A leucine on a loop of the head-tail adaptor protein from Bacillota marked the site studied here. Around it lay a mixed polar and hydrophobic surface, extending to a short helix near the target's N-terminus. The binder was an 83-residue minibinder of three helices. All structures and binding effects described were computed, and none was measured.

Target sequence: MSVLERLWKDKMAVYRWEEQTINNITSSDEILVATDVKCQYSKGSLNDVGEDGAPNLVNSYTLFCGINTDIKEGDKVIVTQRNGKKITLIVGEGFPYTNHQEFNVKRSEKA

Starting binder sequence: PSLLERRRDKRQYKKDKKLVDHYLKLVDEQMAANGGKADAELLKKLYNAIRGMIDYAKKYNVGSEYQEDLAALIKSEIAKALQ

Predicted structure:
Amino acid sequence: MSVLERLWKDKMAVYRWEEQTINNITSSDEILVATDVKCQYSKGSLNDVGEDGAPNLVNSYTLFCGINTDIKEGDKVIVTQRNGKKITLIVGEGFPYTNHQEFNVKRSEKA
Amino acid sequence: PSLLERRRDKRQYKKDKKLVDHYLKLVDEQMAANGGKADAELLKKLYNAIRGMIDYAKKYNVGSEYQEDLAALIKSEIAKALQ
Repeated sequence: MSVLERLWKDKMAVYRWEEQTINNITSSDEILVATDVKCQYSKGSLNDVGEDGAPNLVNSYTLFCGINTDIKEGDKVIVTQRNGKKITLIVGEGFPYTNHQEFNVKRSEKA
Repeated sequence: PSLLERRRDKRQYKKDKKLVDHYLKLVDEQMAANGGKADAELLKKLYNAIRGMIDYAKKYNVGSEYQEDLAALIKSEIAKALQ
């Protein structure tokens, strides 16, 4: 257990698309990979800094979670913040560290 | 900042980030072994590396709230270790 977990106030559910081909018919299903996972959603991403320092760096976001969390690039996550607000994110590039992992994430527009 | 300055700052940030990961691992090990306490000098090294990351974030206006919360947590642990 890492001291970092004392900072994490959010919870998430992780969803993943799985393709199946049965009798030459390909279908895709969104499966629930993990639920009620402690995490932290934060504005800013120090992992996604372009060489030219483009102004849109301020609009980057990071998702922090445990090193053993079953999550990967391409997943959809629904984060429930401490105040109950839900935010849907698409998981981008991941950065594993010794006792936690970080992901660049983008907000998903909802209808 | 100039392009050369930005490249130098990015390299320094990557170094500080590696130091944070290294010191955080050692702090986690000490806390597990010592009932939630870590060495004050180790905590100070971790704090200083976190400050380096905060300095980079503020210079480039990327947001530093998470790193500042972490620094505050480590500073409180330093105070506990010195009691």

In the starting model, the binder's first helix ran from target Asp52, past that leucine, Leu46, to target Tyr97, Thr98 and Ser2. Its second helix touched target Leu46 and Val49, and its third lay against target Leu4, Arg6 and Leu7. Each design was made from the best design so far and compared with it. Substituted residues always belong to the binder.

The first design, Tyr13→Asp + Val62→Tyr, changed a first-helix tyrosine resting on target Leu46 and a loop valine touching target Gly44 and Leu46. Predicted affinity fell sharply, and the starting design was kept. No reliable binding arrangement emerged. A charge beside the target's leucine, or a bulky ring in the binder's loop, may have been responsible.

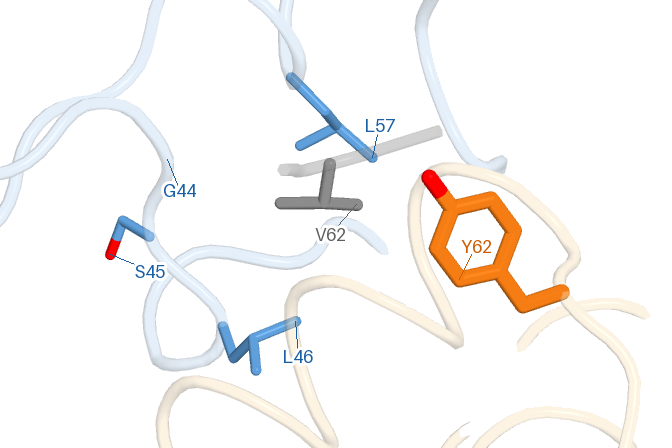
Val62→Tyr laid onto the starting pose near target Gly44, Ser45 and Leu46, with the old side chain gray, the new one orange and target residues blue. These views use one predicted model apiece and draw its polar contacts as dashes; only those that persist from model to model count as bonds in the text.

In Ala57→Lys + Val62→Leu + Gln67→Leu, the second-helix alanine and loop valine had both contacted target Leu46, which the third-helix glutamine only grazed. This design outperformed the start in silico and became the best so far. Lys57 formed a salt bridge with target Asp48 and a hydrogen bond to the backbone of target Ser45. Leu67 settled against target Leu46, while Leu62 made only glancing contacts. Pairing polar groups and covering the leucine plausibly helped, although no substitution was tested alone.

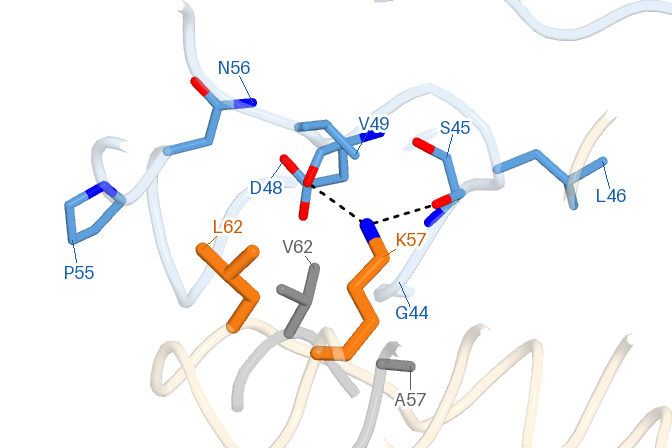
Val62→Leu and Ala57→Lys beside target Ser45, Leu46, Asp48 and Asn56.

Met31→Ala + Gly63→Pro replaced a first-helix methionine lying on target Val3 and Arg6 and a loop glycine that brushed target Gly44 and Val58. Predicted affinity rose, and both substitutions were carried forward. Ala31 had no lasting target contact, but Pro63 rested on target Lys43 and Gly44, and binder Arg6 and Lys10 gained salt bridges to target Asp52. Proline restricts the backbone, so it may have steadied the binder's loop.

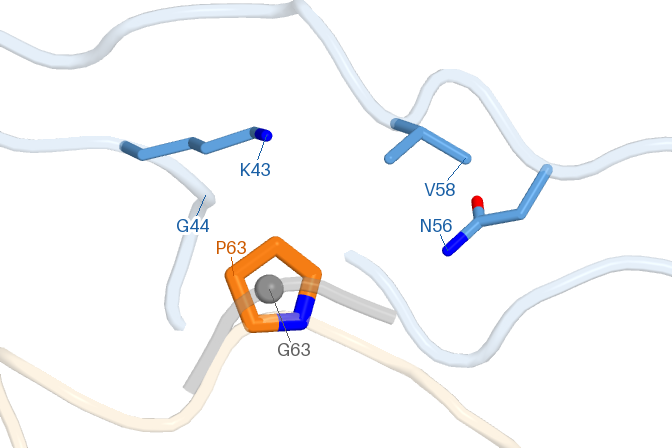
Gly63→Pro near target Lys43, Gly44, Asn56 and Val58.

Lys10→Glu + Glu77→Phe altered two charged residues. Lys10 had paired with target Asp52 and touched target Val49, while Glu77, on the third helix, had paired with target Arg6. Predicted affinity was essentially unchanged, and the pair was not adopted. Glu10 still touched target Val49, and Phe77 met target Val3. Either the salt bridges contributed little, as is common near solvent, or new packing offset their loss.

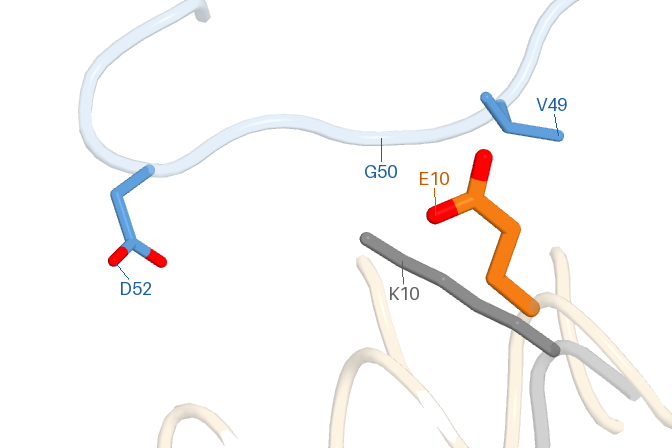
Lys10→Glu beside target Val49, Gly50 and Asp52.

Leu24→Gln + Leu73→Ile concerned leucines on the first and third helices, which lay against target Leu4 and Arg6, respectively. The combination was expected to hurt binding severely and was discarded. Gln24 still met target Leu4, and Ile73 touched target Arg6 and Leu7, so lost contacts did not explain the result. A polar amide may have been a poor partner for leucine, and β-branched isoleucine is less favorable in a helix.

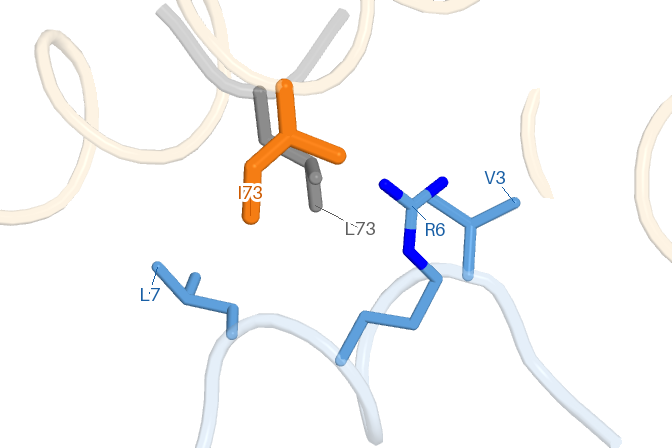
Leu73→Ile against target Val3, Arg6 and Leu7.

With Lys57→Ala + Leu70→Glu, the changes fell on a lysine bonded to the backbone of target Ser45 and Asp48 and a third-helix leucine covering target Leu4 and Leu7. The design underperformed badly in silico and was set aside. Ala57 merely skimmed target Leu46, while Glu70 remained against both leucines of the target helix. Placing a carboxylate there probably carried a desolvation cost, in addition to the lysine's lost hydrogen bonds.

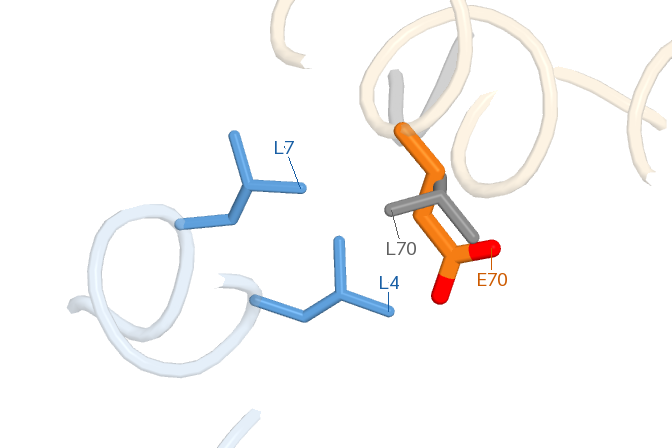
Leu70→Glu against target Leu4 and Leu7.

Asp28→Leu + Lys57→His changed that lysine again, along with a first-helix aspartate hydrogen-bonded to target Ser2, Asn99 and the backbone of Val3. Predicted affinity fell steeply, and neither substitution was retained. The binder could not be placed with confidence. Leucine cannot accept the aspartate's hydrogen bonds, and histidine lacks lysine's reach, so either might have contributed.

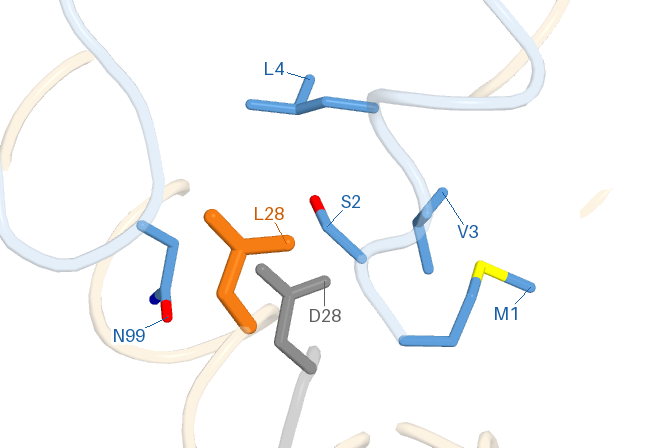
Asp28→Leu near target Ser2, Val3 and Asn99.

In Lys17→Arg + Leu73→Phe, the first-helix lysine had touched target Leu46 and Tyr97 and hydrogen-bonded to target Asn47, while the leucine had contacted target Arg6. The pair was expected to help, and this became the best design so far. Arg17 kept the packing and bonded to the backbone of target Leu46 and Asn47. Phe73 spread across target Val3, Arg6 and Leu7. The guanidinium's additional donors and the ring's broader face offered likely explanations, though their shares were unresolved.

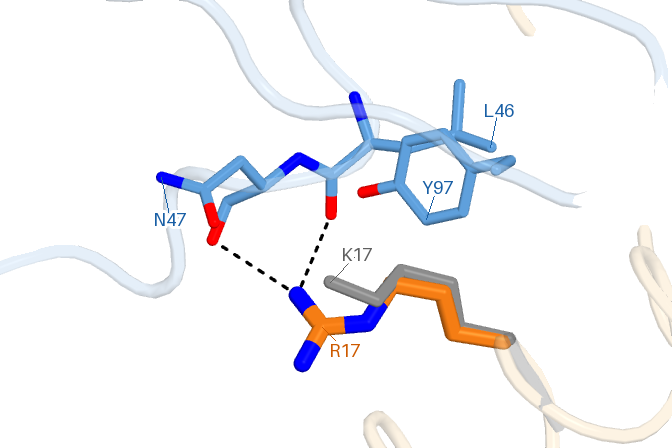
Lys17→Arg among target Leu46, Asn47 and Tyr97.

Tyr13→Ile + Asp21→Glu modified the first helix. Tyr13 had covered target Leu46 and Val49 and bonded to the Leu46 backbone. Asp21 had touched target Tyr97 and Thr98, bonding to the threonine's side chain and backbone. Predicted affinity fell, so the design was dropped. Ile13 retained only target Val49, and Glu21 only target Tyr97. Isoleucine lacks a hydroxyl, and glutamate's extra methylene probably displaced the carboxylate from its partners.

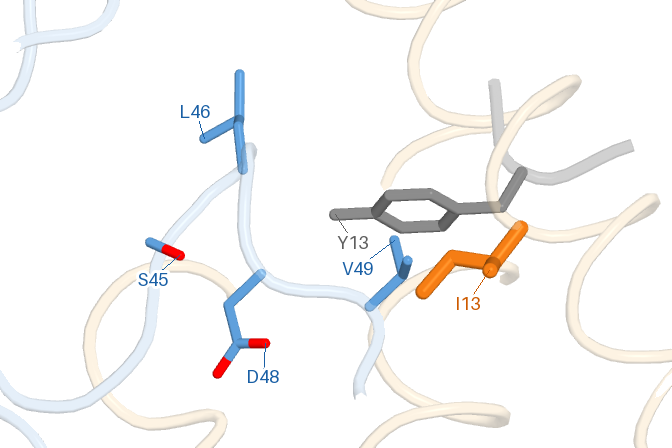
Tyr13→Ile beside target Leu46 and Val49.

Asp21→Glu + Tyr66→Ile combined the same lengthening with a third-helix change. Tyr66 had nestled among target Leu7, Gln40, Ser42, Leu46 and Phe64, with a hydrogen bond to target Trp8 and a main-chain bond to target Lys43. This design underperformed by a wide margin in silico and was not kept. Glu21 again missed target Thr98, and Ile66 touched only target Phe64. The larger loss than in the preceding design suggested that the tyrosine mattered greatly.

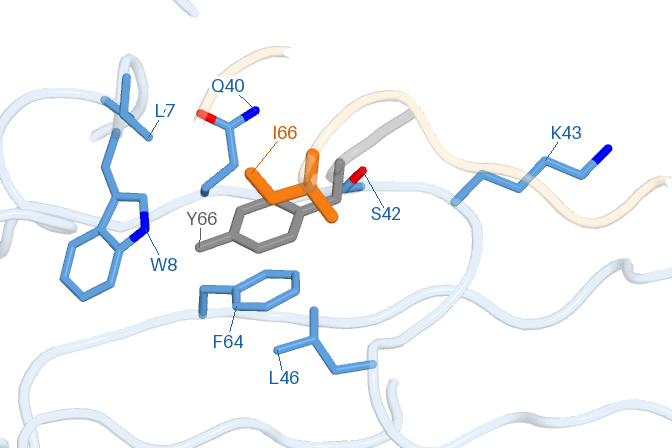
Tyr66→Ile among target Leu7, Trp8, Gln40, Ser42, Leu46 and Phe64.

Arg6→Lys + Leu67→Ile exchanged a first-helix arginine paired with target Asp52 and a leucine resting on target Leu46. Predicted affinity held roughly steady, and the best design so far stayed in place. Lys6 preserved the salt bridge and Ile67 the packing, suggesting that both positions tolerated a close chemical relative.

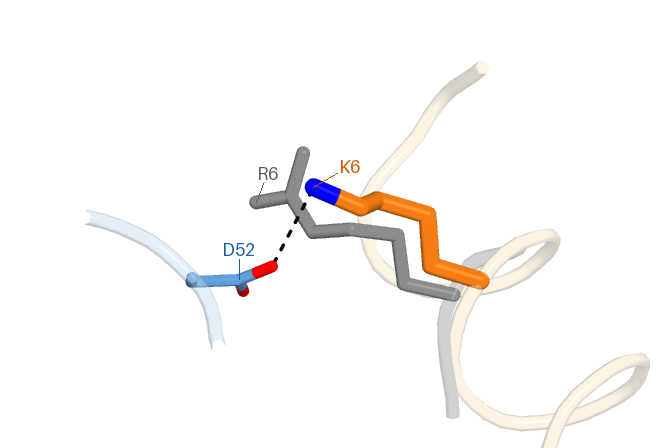
Arg6→Lys beside target Asp52.

Before Lys10→Phe + Pro63→Ile + Tyr66→Ser, the lysine had paired with target Asp52, the proline had touched target Lys43 and Val58, and the tyrosine had occupied the pocket beside target Trp8. Together the substitutions were expected to hurt considerably, and they went no further. Phe10 found no steady partner, Ile63 shifted to target Gly44 and Ser45, and Ser66 reached only target Phe64. Serine probably left much of the pocket empty.

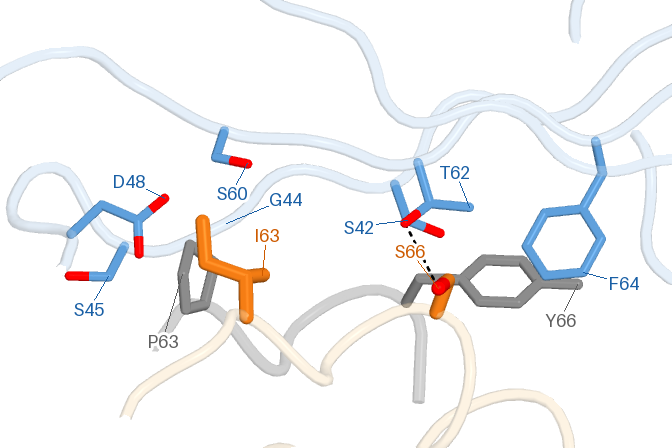
Tyr66→Ser and Pro63→Ile near target Ser42, Gly44, Ser45 and Phe64.

Leu24→Phe + Tyr66→Trp + Leu70→Lys involved the same tyrosine and the leucines contacting target Leu4 and Leu7, respectively. A large fall in predicted affinity followed, and the design was abandoned. No dependable bound structure was obtained. The larger rings may have crowded the interface, and lysine would have brought charge to a hydrophobic patch.

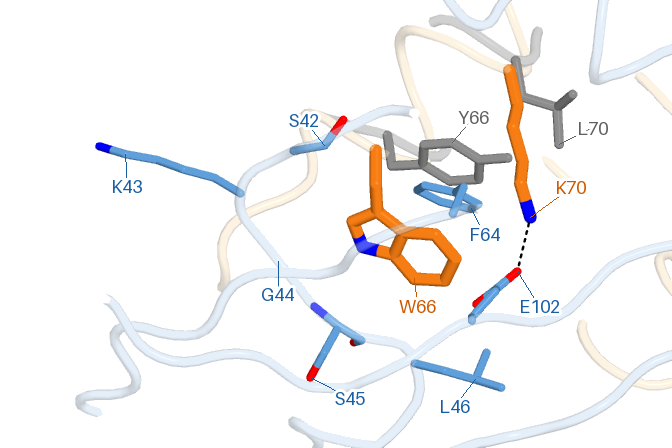
Tyr66→Trp and Leu70→Lys with target Ser42, Lys43, Leu46 and Phe64.

Asp21→Gln + Leu24→His + Glu65→Trp replaced the partners of target Thr98 and Leu4, plus a third-helix glutamate bonded to target Ser42 and the Lys43 backbone. The design strongly underperformed in silico and was not pursued. Gln21 touched only target Tyr97, and Trp65 lay on target Lys43 without the glutamate's bonds. His24 stayed against target Leu4 and gained a hydrogen bond to target Ser2, which apparently did not compensate.

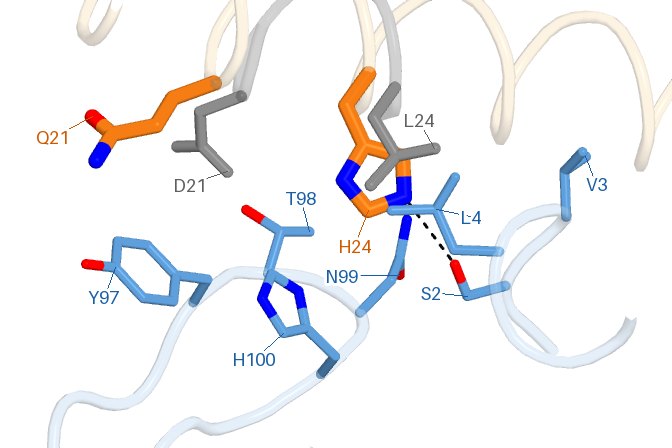
Leu24→His and Asp21→Gln near target Ser2, Leu4, Tyr97 and Thr98.

Pro63→Thr + Tyr66→Glu changed the proline on target Lys43 and Val58 and the tyrosine bonded to target Trp8. Predicted affinity dropped markedly, and the best design so far was retained. Thr63 touched only target Lys43. Glu66 kept target Phe64 but turned toward target Gly44 and Ser45, bonding to the serine's backbone. A carboxylate seemed a poor replacement for the ring, and the binder's loop may also have loosened.

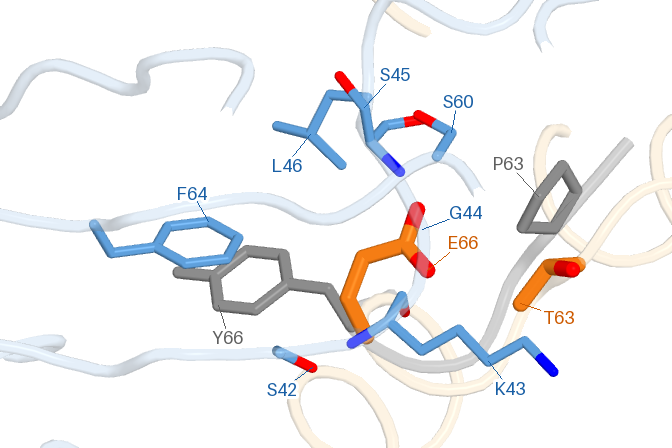
Tyr66→Glu and Pro63→Thr near target Lys43, Gly44, Ser45 and Phe64.

Lys10→Glu + Leu24→Tyr revisited the lysine paired with target Asp52 and the leucine against target Leu4. These substitutions were expected to hurt substantially and were left out. Glu10 touched target Val49, while Tyr24 contacted target Leu4 and Asn99 and bonded to target Ser2 and the Leu4 backbone. Because Lys10→Glu had appeared in an earlier neutral design, the tyrosine was the likelier cause. Despite its added bonds, its bulk may have shifted the first helix, since binder Tyr13 and Arg17 both lost their packing on target Leu46.

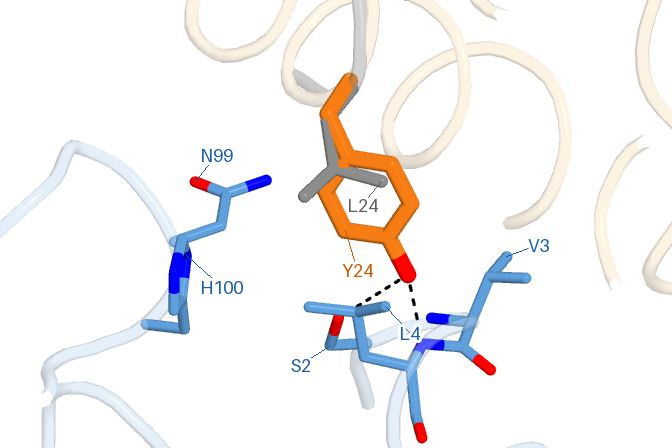
Leu24→Tyr among target Ser2, Leu4 and Asn99.

The best design overall carried Lys17→Arg + Met31→Ala + Ala57→Lys + Val62→Leu + Gly63→Pro + Gln67→Leu + Leu73→Phe. It far outperformed the start in silico, and its interface was modelled with confidence.

Final binder sequence: PSLLERRRDKRQYKKDRKLVDHYLKLVDEQAAANGGKADAELLKKLYNAIRGMIDYKKKYNLPSEYLEDLAAFIKSEIAKALQ

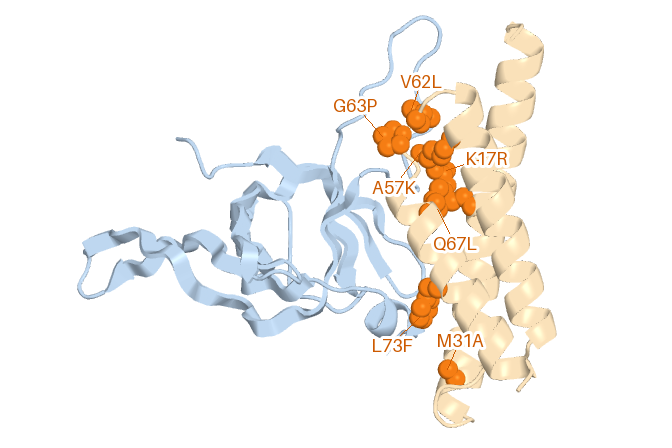
The final complex, with the target pale blue, the binder pale orange and side chains differing from the start as orange spheres.

The predictions favored hydrophobic cover for two regions of the target. Its Leu46 loop was enclosed by binder Tyr13, Met53, Leu62 and Leu67, with Pro63 alongside. Its N-terminal helix was met by binder Leu24, Leu70 and Phe73. Between them, binder Tyr66 supplied both an aromatic face and a hydrogen bond to target Trp8. The favored polar residues were long, basic side chains at binder positions 17 and 57, reaching the target loop's backbone, and short aspartates at 21 and 28, facing target Thr98 and Ser2. The salt bridges from binder positions 6, 10 and 77 appeared more adaptable.

Although substitutions were always tested in combination, the predictions consistently disfavored designs that replaced binder Tyr66, put polar or aromatic residues at position 24, placed a charge at 70, or lengthened the side chain at 21. On this target, they favored side chains matched in size and polarity to their surroundings over those that simply added contacts.